The target was a MmcQ/YjbR family DNA-binding protein from a Clostridiales bacterium.

Target sequence: MNPQEILDYCLTKPGAYLECPFGPEPICARVEGRIFAQVYPSRGWVTLKCEPVQGIIWREQYPQAVRHGYHCPLVQQPYNNTIHLDGMVENGLLLEMIRHSYNRALASLNRTARARVEKGDTAE

Starting nanobody, numbered sequentially along the chain: QVQLQESGGGLVQPGGSLRLSCAASGSVASIYRTGWYRQPPGKQREWVATIYGDDEINYADSVKGRFAISRDNAKNTVYLQMNDLKPEDTAVYYCNALDDDGDSWGQGTQVTVSS

Structure prediction before any mutation:
Amino acid sequence: MNPQEILDYCLTKPGAYLECPFGPEPICARVEGRIFAQVYPSRGWVTLKCEPVQGIIWREQYPQAVRHGYHCPLVQQPYNNTIHLDGMVENGLLLEMIRHSYNRALASLNRTARARVEKGDTAE
Amino acid sequence: QVQLQESGGGLVQPGGSLRLSCAASGSVASIYRTGWYRQPPGKQREWVATIYGDDEINYADSVKGRFAISRDNAKNTVYLQMNDLKPEDTAVYYCNALDDDGDSWGQGTQVTVSS
């Protein structure tokens, strides 16, 4: 998948929107303010959240394509991977990684914010 | 939770300098990046500069060579040194910090550049 295809998939997630809070890149996909993807189109990278054990497994399976999160401070490194979009991680797994990251961002929301997302932007 | 407080704004003549400060408190160790933004009168807020947790820095083209962002980790403070100020730099300057919980914004500090 290329960076635009990743952004397009991110936008299919309930409550997802894009923002560039720190310059022309990364392009950030967010849900209720939480970032779940950081896309670097000029570099062909995406940073995604992960459960720490699952993150280790993916880095061991793809040691060249899946690396520690770009610009992540040490306390955040167990929870983030940067995936190089070089074709080594096949598309189906990449979509799973994006879903995994989105679900972790969702789980970090308070109950009210999560309910808004689960109702599909029906906050009245 | 991260709280941010800007300071150091004021009135300055063209060609002058100011240093803005953004003091952070709360869960500061989890901050991924801190950025400066500005909102000129009657315009949308625009990005100025970012410093990342690994000390990489990016600038908007309009401020490169004139502005410098830096961090003092002992004080949990990010600075914006603004040199060779121009009337078009007149704005309210905000700092922003990003962590897993999203964005935290300061209240802003006014910078006015006029003769």
């Amino acid at each position: 998948m290329n960076p635009q295809e990743i952004l397009d998939y991110c936008l299919t997630k309930p409550g997802a929107y894009l923002e560039c809070p720190f310059g022309p890149e990364p392009i950030c996909a967010r849900v209720e303010g939480r970032i779940f993807a950081q896309v670097y189109p000029s570099r062909g990278w995406v940073t995604l959240k992960c459960e720490p054990v699952q993150g280790i497994i993916w880095r061991e399976q793809y040691p060249q394509a899946v690396r520690h999160g770009y610009h992540c401070p040490l306390v955040q490194q167990p929870y983030n991977n940067t995936i190089h979009l070089d074709g080594m991680v096949e598309n189906g797994l990449l979509l799973e990684m994006i879903r995994h990251s989105y679900n972790r961002a969702l789980a970090s929301l308070n109950r009210t914010a999560r309910a808004r997302v689960e109702k599909g932007d029906t906050a009245e | 939770q991260v709280q941010l407080q800007e300071s150091g704004g004021g009135l300055v003549q063209p060609g002058g300098s100011l240093r803005l400060s953004c003091a952070a408190s709360g869960s500061v160790a989890s901050i991924y990046r801190t950025g400066w933004y500005r909102q000129p009168p009657g315009k949308q807020r625009e990005w100025v500069a970012t410093i990342y947790g690994d000390d990489e820095i990016n600038y908007a083209d309009s401020v490169k060579g004139r502005f410098a962002i830096s961090r003092d980790n002992a004080k949990n403070t990010v600075y914006l040194q603004m040199n060779d100020l121009k009337p078009e730099d007149t704005a309210v300057y905000y700092c922003n910090a990003l962590d897993d919980d999203g964005d935290s914004w300061g209240q802003g500090t006014q910078v006015t550049v006029s003769s």

All structures and outcomes described here were computed, so they are plausible predictions that no measurement has confirmed.

## Variant 1: Tyr32→Ile

Swapping Tyr32→Ile in the binder's CDR1 weakened the modelled interaction relative to the starting design, which remained the template. The tyrosine had rested against target Pro73 and Gln76 and hydrogen-bonded to Gln76 and Asn80. An isoleucine side chain cannot form such bonds, but the variant could not be placed reliably on the target, so its contacts were unknown.

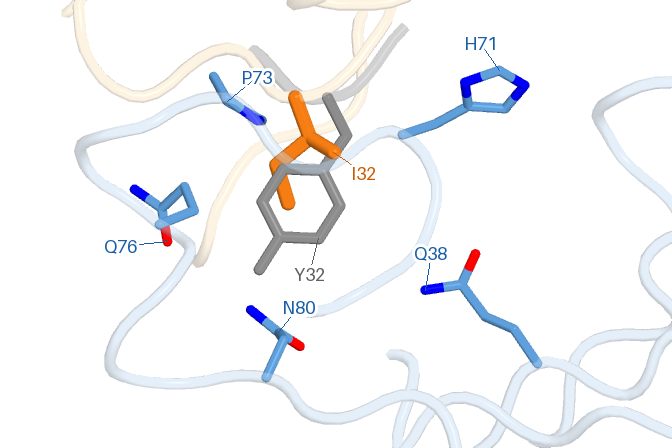
Tyr32→Ile near target Pro73, Gln76 and Asn80, with the old side chain in gray, the new one in orange and target residues in blue. Each close-up shows one of several predicted models, with close polar atoms joined by dashes; the description keeps to bonds found in a majority of the models.

## Variant 2: Tyr32→Ile and Asp100→Phe

Combining Tyr32→Ile with Asp100→Phe in CDR3 was predicted to be deleterious, and the pair was dropped. Besides removing the tyrosine, it took away the carboxylate that had formed a salt bridge with target Lys49. No dependable arrangement of the complex emerged to show what either new side chain did.

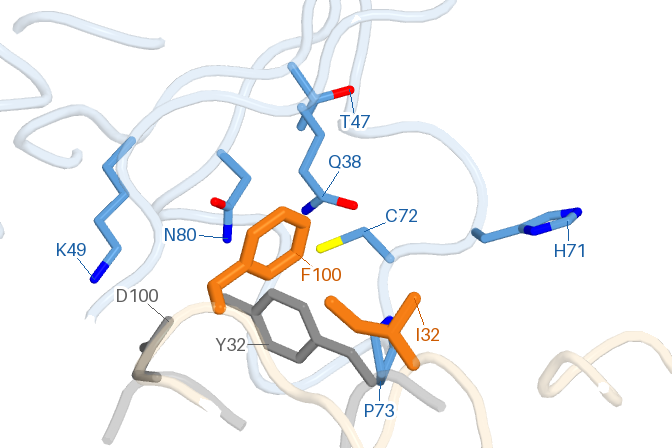
Tyr32→Ile and Asp100→Phe with target Lys49, Pro73 and Asn80.

## Variant 3: Asn96→Glu

With Asn96→Glu in CDR3, predicted affinity was lower, so the asparagine stayed. It had only grazed target Phe22, and the variant's position on the target was uncertain. The contacts did not explain the loss.

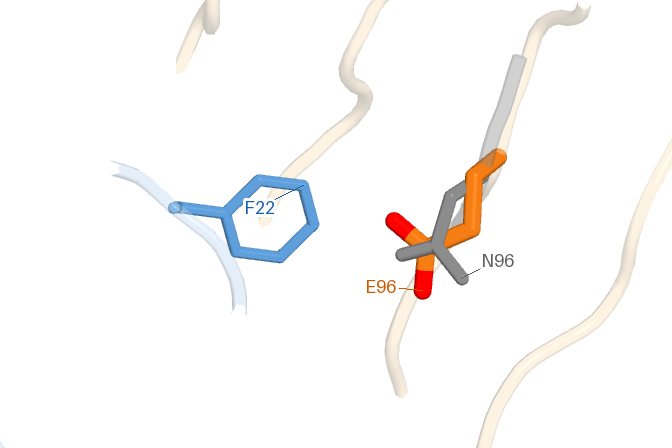
Asn96→Glu beside target Phe22.

## Variant 4: Gly53→Ser

The CDR2 swap Gly53→Ser strengthened the modelled interaction, and this variant became the template. Glycine had made only slight contact with target His71, whereas serine hydrogen-bonded to that residue's backbone and lay against target Pro73. Binder Ser30 also gained a hydrogen bond to target Gln76. A small polar side chain probably suited this spot because it could reach the target loop's backbone without crowding it.

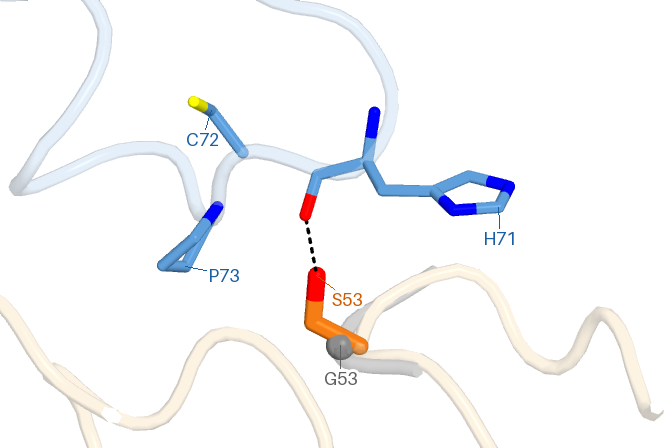
Gly53→Ser alongside target His71, Cys72 and Pro73.

## Variant 5: Asp103→Asn

The predicted effect of Asp103→Asn in CDR3 was strongly negative, and the template was unchanged. Aspartate had formed a salt bridge with target Arg30 while lying near the like-charged target Glu19. Asparagine has a similar shape but no charge, which suggests that the attraction mattered much more than the repulsion. The variant gave no trustworthy model of the complex against which to check this.

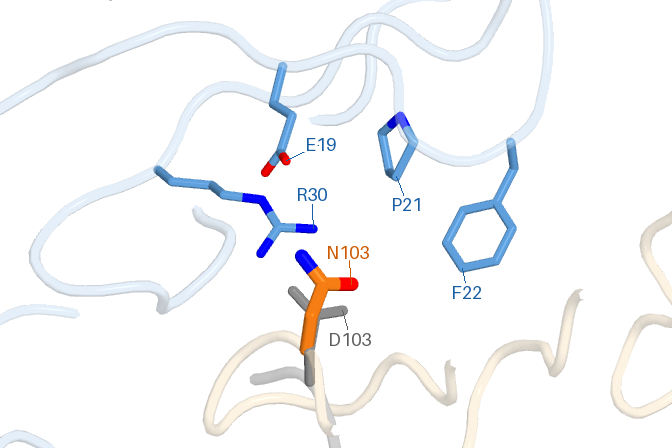
Asp103→Asn with target Glu19 and Arg30.

## Variant 6: Tyr52→Phe and Leu98→Thr

Together, Tyr52→Phe in CDR2 and Leu98→Thr in CDR3 raised predicted affinity, and both entered the template. Phenylalanine kept the tyrosine's contact with target His71 and added one with target Phe22. Threonine retained the leucine's contact with Phe22 but no longer reached target Ile35.

Elsewhere, binder Ser30 and Glu56 lost hydrogen bonds to target Gln76 and His71, respectively, and binder Tyr37 lost its packing against target Pro21. The new contact between aromatic rings may have helped offset these losses, but neither swap was tested alone, so the gain belonged to the pair.

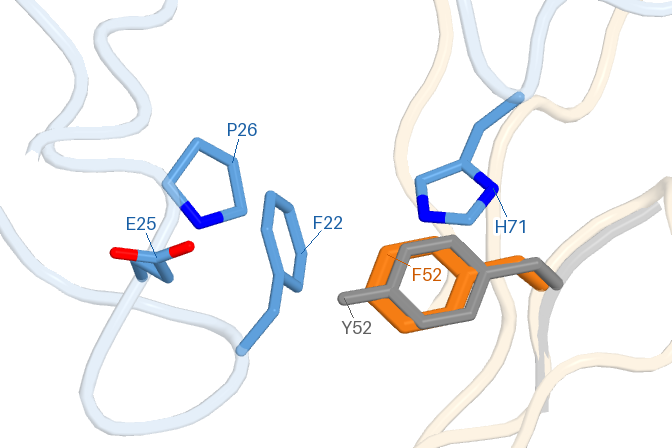
Tyr52→Phe near target Phe22 and His71.

## Variant 7: Ser30→Leu

Ser30→Leu in CDR1 was predicted to be neutral and was not adopted. Serine had lightly brushed target Pro73, Val75 and Gln76, while leucine made a hydrophobic contact with Val75. Binder Asp100 exchanged its salt bridge with target Lys49 for a backbone hydrogen bond, and binder Asp103 was no longer close to target Glu19. These gains and losses may have cancelled.

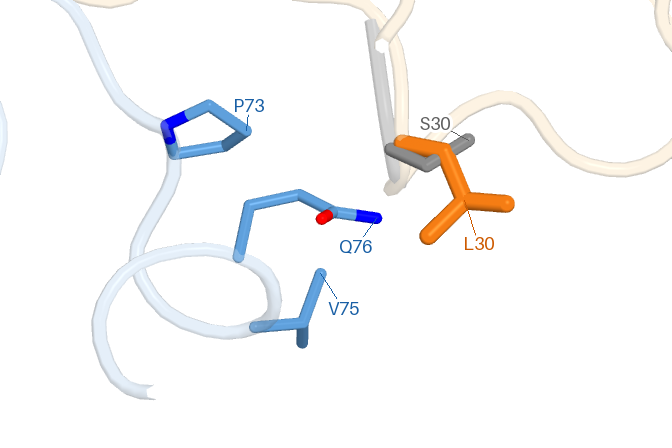
Ser30→Leu beside target Pro73, Val75 and Gln76.

## Variant 8: Ser30→Leu and Tyr32→Ile

When Ser30→Leu was paired with Tyr32→Ile, the modelled interaction got weaker, and neither was kept. Leucine only skimmed the target, as serine had. Isoleucine made marginal contact with target His71 and Pro73, giving up the tyrosine's packing against Pro73 and Gln76 and its hydrogen bond to Asn80. Since Leu30 alone had been neutral, isoleucine was the likelier cause in this template.

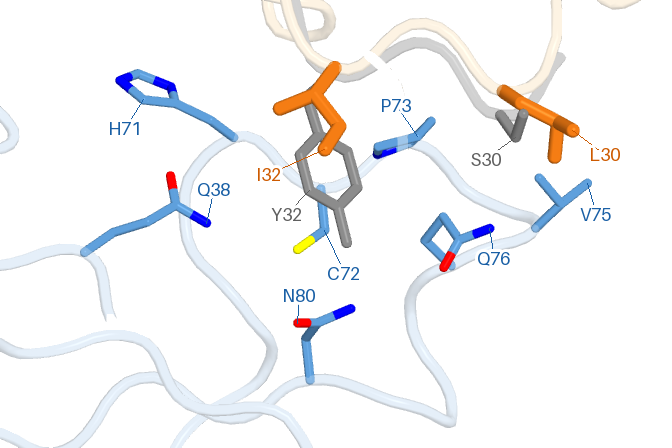
Ser30→Leu and Tyr32→Ile near target Pro73, Val75, Gln76 and Asn80.

## Variant 9: Ser30→Gln

Predicted affinity hardly moved with Ser30→Gln, so serine remained. The longer glutamine turned a glancing contact with target Gln76 into a hydrogen bond. Backbone-mediated hydrogen bonds also appeared between binder Asn58 and target Phe22, and between binder Asp100 and target Lys49. Added hydrogen bonds often bring little, and these may simply have replaced bonds to water.

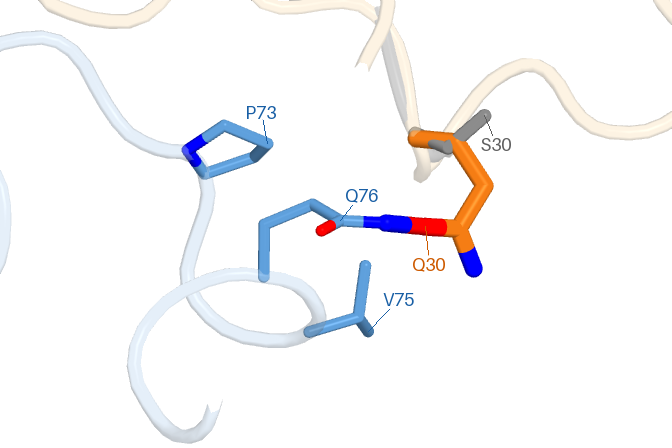
Ser30→Gln with target Pro73, Val75 and Gln76.

## Variant 10: Tyr32→Gly and Asp100→Ala

The double swap Tyr32→Gly and Asp100→Ala had a neutral predicted effect and was not carried forward. Glycine lost the tyrosine's packing and its hydrogen bond to target Asn80, while alanine met target Lys49 through a backbone hydrogen bond in place of the salt bridge. The backbone of target Phe22 gained a hydrogen bond from binder Asn58 and lost one from binder Thr50.

The contacts did not explain why so much could be removed at no apparent cost. The result did caution against blaming the earlier isoleucine outcomes solely on lost tyrosine contacts.

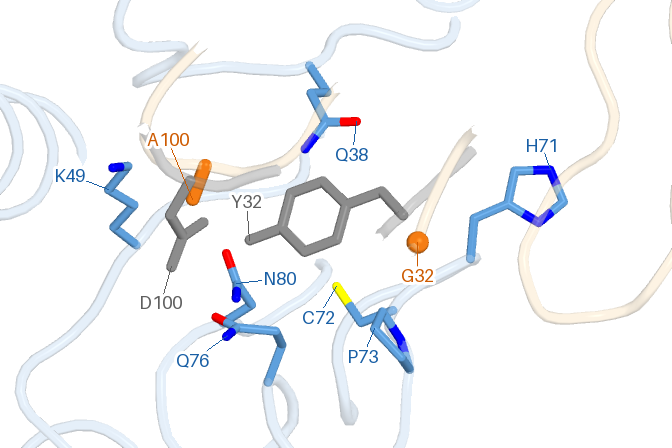
Tyr32→Gly and Asp100→Ala with target Lys49, Pro73, Gln76 and Asn80.

## Variant 11: Phe52→Trp

Phe52→Trp left the modelled interaction about as strong as before, and the template kept phenylalanine. The larger ring preserved the contacts with target Phe22 and His71 and extended to target Pro26. Meanwhile, binder Asp100 traded its salt bridge with target Lys49 for packing and a backbone hydrogen bond. There appeared to be room for more aromatic surface, but no net reward.

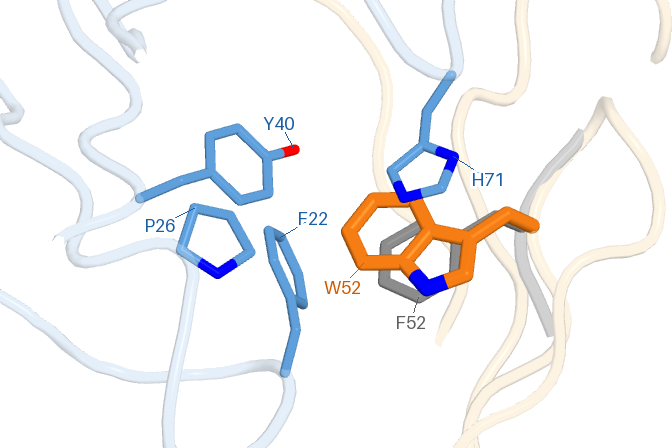
Phe52→Trp among target Phe22, Pro26 and His71.

## Variant 12: Arg33→Gly

Predicted affinity was much higher after Arg33→Gly in CDR1, and this variant became the template. Arginine had lain against target Phe22 and hydrogen-bonded to target Gln38, whereas glycine scarcely reached Phe22. The new contacts arose elsewhere: binder Tyr32 now met Phe22, and binder Thr98 met target Pro21.

Removing a long, charged side chain may have let its neighbours settle around the target loop, perhaps helped by glycine's flexible backbone. A residue can make reasonable contacts of its own and still hold an interface back.

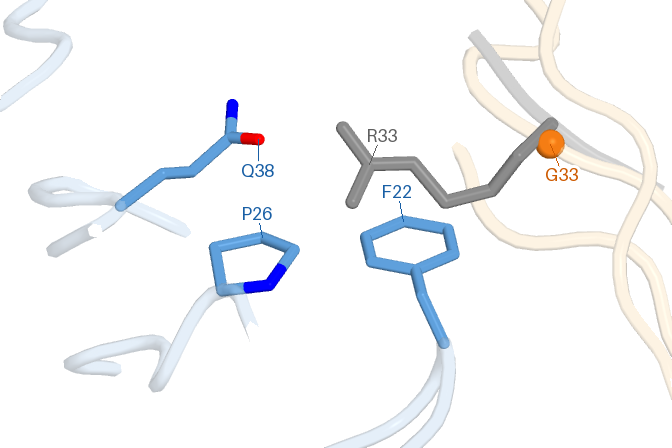
Arg33→Gly near target Phe22, Pro26 and Gln38.

## Variant 13: Asp100→Phe

On its own, Asp100→Phe was predicted to be deleterious, so aspartate stayed. It had formed a salt bridge with target Lys49 and a hydrogen bond to target Gln76. Phenylalanine instead pressed against target Cys72, Gln76 and Asn80, and its backbone bonded to that of target Ile35.

Binder Tyr32 shifted its contacts from target Gln76 to Gln38, Tyr70 and His71. Binder Ala29 lost its packing against target Val75, and binder Thr50 its bond to target Phe22. Because alanine had been tolerated here in an earlier double swap, the ring's bulk may have mattered more than the missing charge.

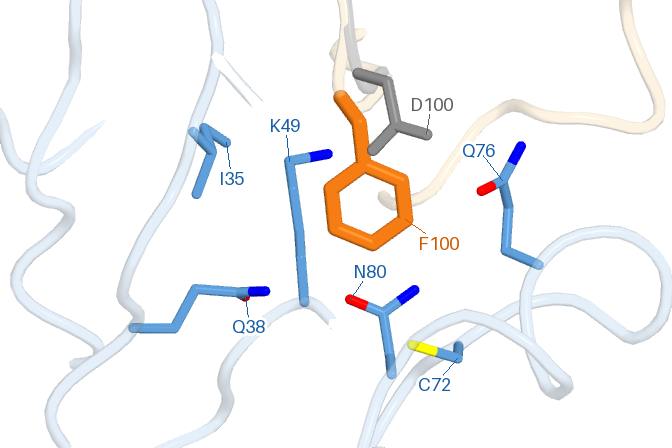
Asp100→Phe among target Ile35, Lys49, Cys72, Gln76 and Asn80.

## Variant 14: Ala29→Asp

The predicted effect of Ala29→Asp in CDR1 was negligible, and alanine was retained. It had sat against target Val75, while aspartate only brushed Val75 and Pro73. That small hydrophobic contact apparently contributed little.

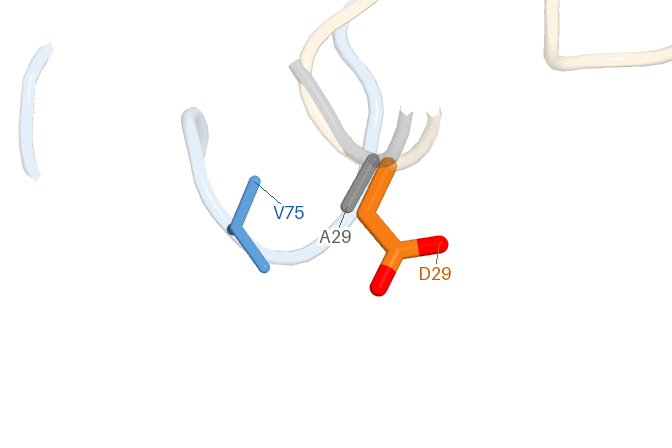
Ala29→Asp beside target Val75.

## Variant 15: Ala29→Leu

Ala29→Leu was predicted to be neutral, leaving the template as it was. Although larger and hydrophobic, leucine replaced alanine's packing against target Val75 with only faint contact to Val75 and Pro73. The indifference to both charge and bulk suggested a peripheral position.

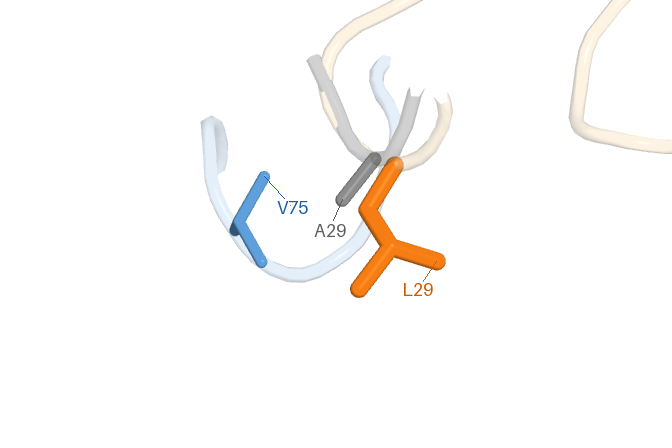
Ala29→Leu beside target Val75.

## Variant 16: Tyr32→Ile

In the template containing Gly33, Tyr32→Ile made the modelled interaction stronger, and the swap was kept. Tyrosine had packed against target Phe22, Cys72, Pro73 and Gln76, but no longer made its original hydrogen bonds. Isoleucine packed against Phe22 alone, and binder Asp100 gained packing against target Lys49.

Every earlier variant with Ile32 had carried Arg33 and had lower predicted affinity than its template. Removing the arginine plausibly gave position 32 access to Phe22, where a compact hydrophobic side chain was suitable. A rejected swap can therefore deserve another test once its neighbours change.

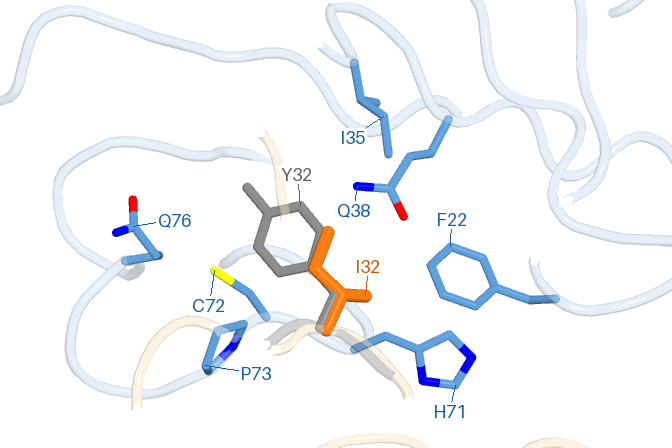
Tyr32→Ile with target Phe22, Cys72, Pro73 and Gln76.

## What the predictions favor

Variant 16 was the best design, with a confidently modelled interface and much higher predicted affinity than the start. It carried Tyr32→Ile, Arg33→Gly, Tyr52→Phe, Gly53→Ser and Leu98→Thr.

Final sequence: QVQLQESGGGLVQPGGSLRLSCAASGSVASIIGTGWYRQPPGKQREWVATIFSDDEINYADSVKGRFAISRDNAKNTVYLQMNDLKPEDTAVYYCNATDDDGDSWGQGTQVTVSS

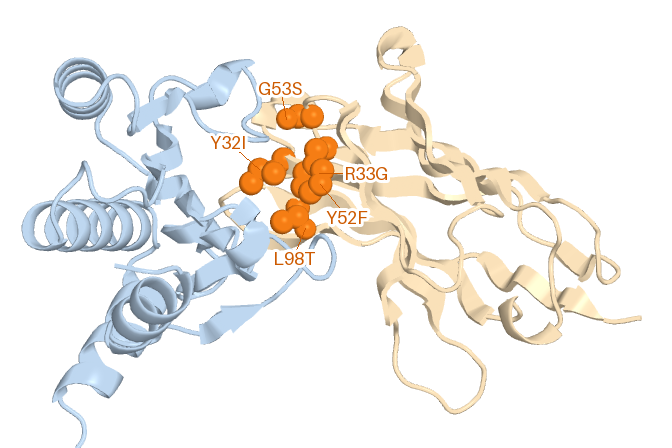
The whole final complex, with the target in pale blue, the binder in pale orange and the side chains that differ from the start as orange spheres.

The predictions favor a binder that surrounds target Phe22 with uncharged side chains: aromatic rings at binder positions 47 and 52, and compact residues such as Ile32, Thr50 and Thr98. Glycine is strongly preferred to arginine at position 33, and Ile32 was favorable only alongside it. Target His71 is met by binder Phe52, Asp54 and Glu56, with a small hydrogen-bonding residue, Ser53, reaching its backbone.

In CDR3, the favored design pairs binder Asp100, Asp101 and Asp103 with target Lys49, Arg34 and Arg30, respectively. The predictions argue most strongly against neutralizing Asp103, and also against phenylalanine at position 100 or glutamate at position 96. Larger side chains at binder positions 29, 30 and 52 offered no predicted gain.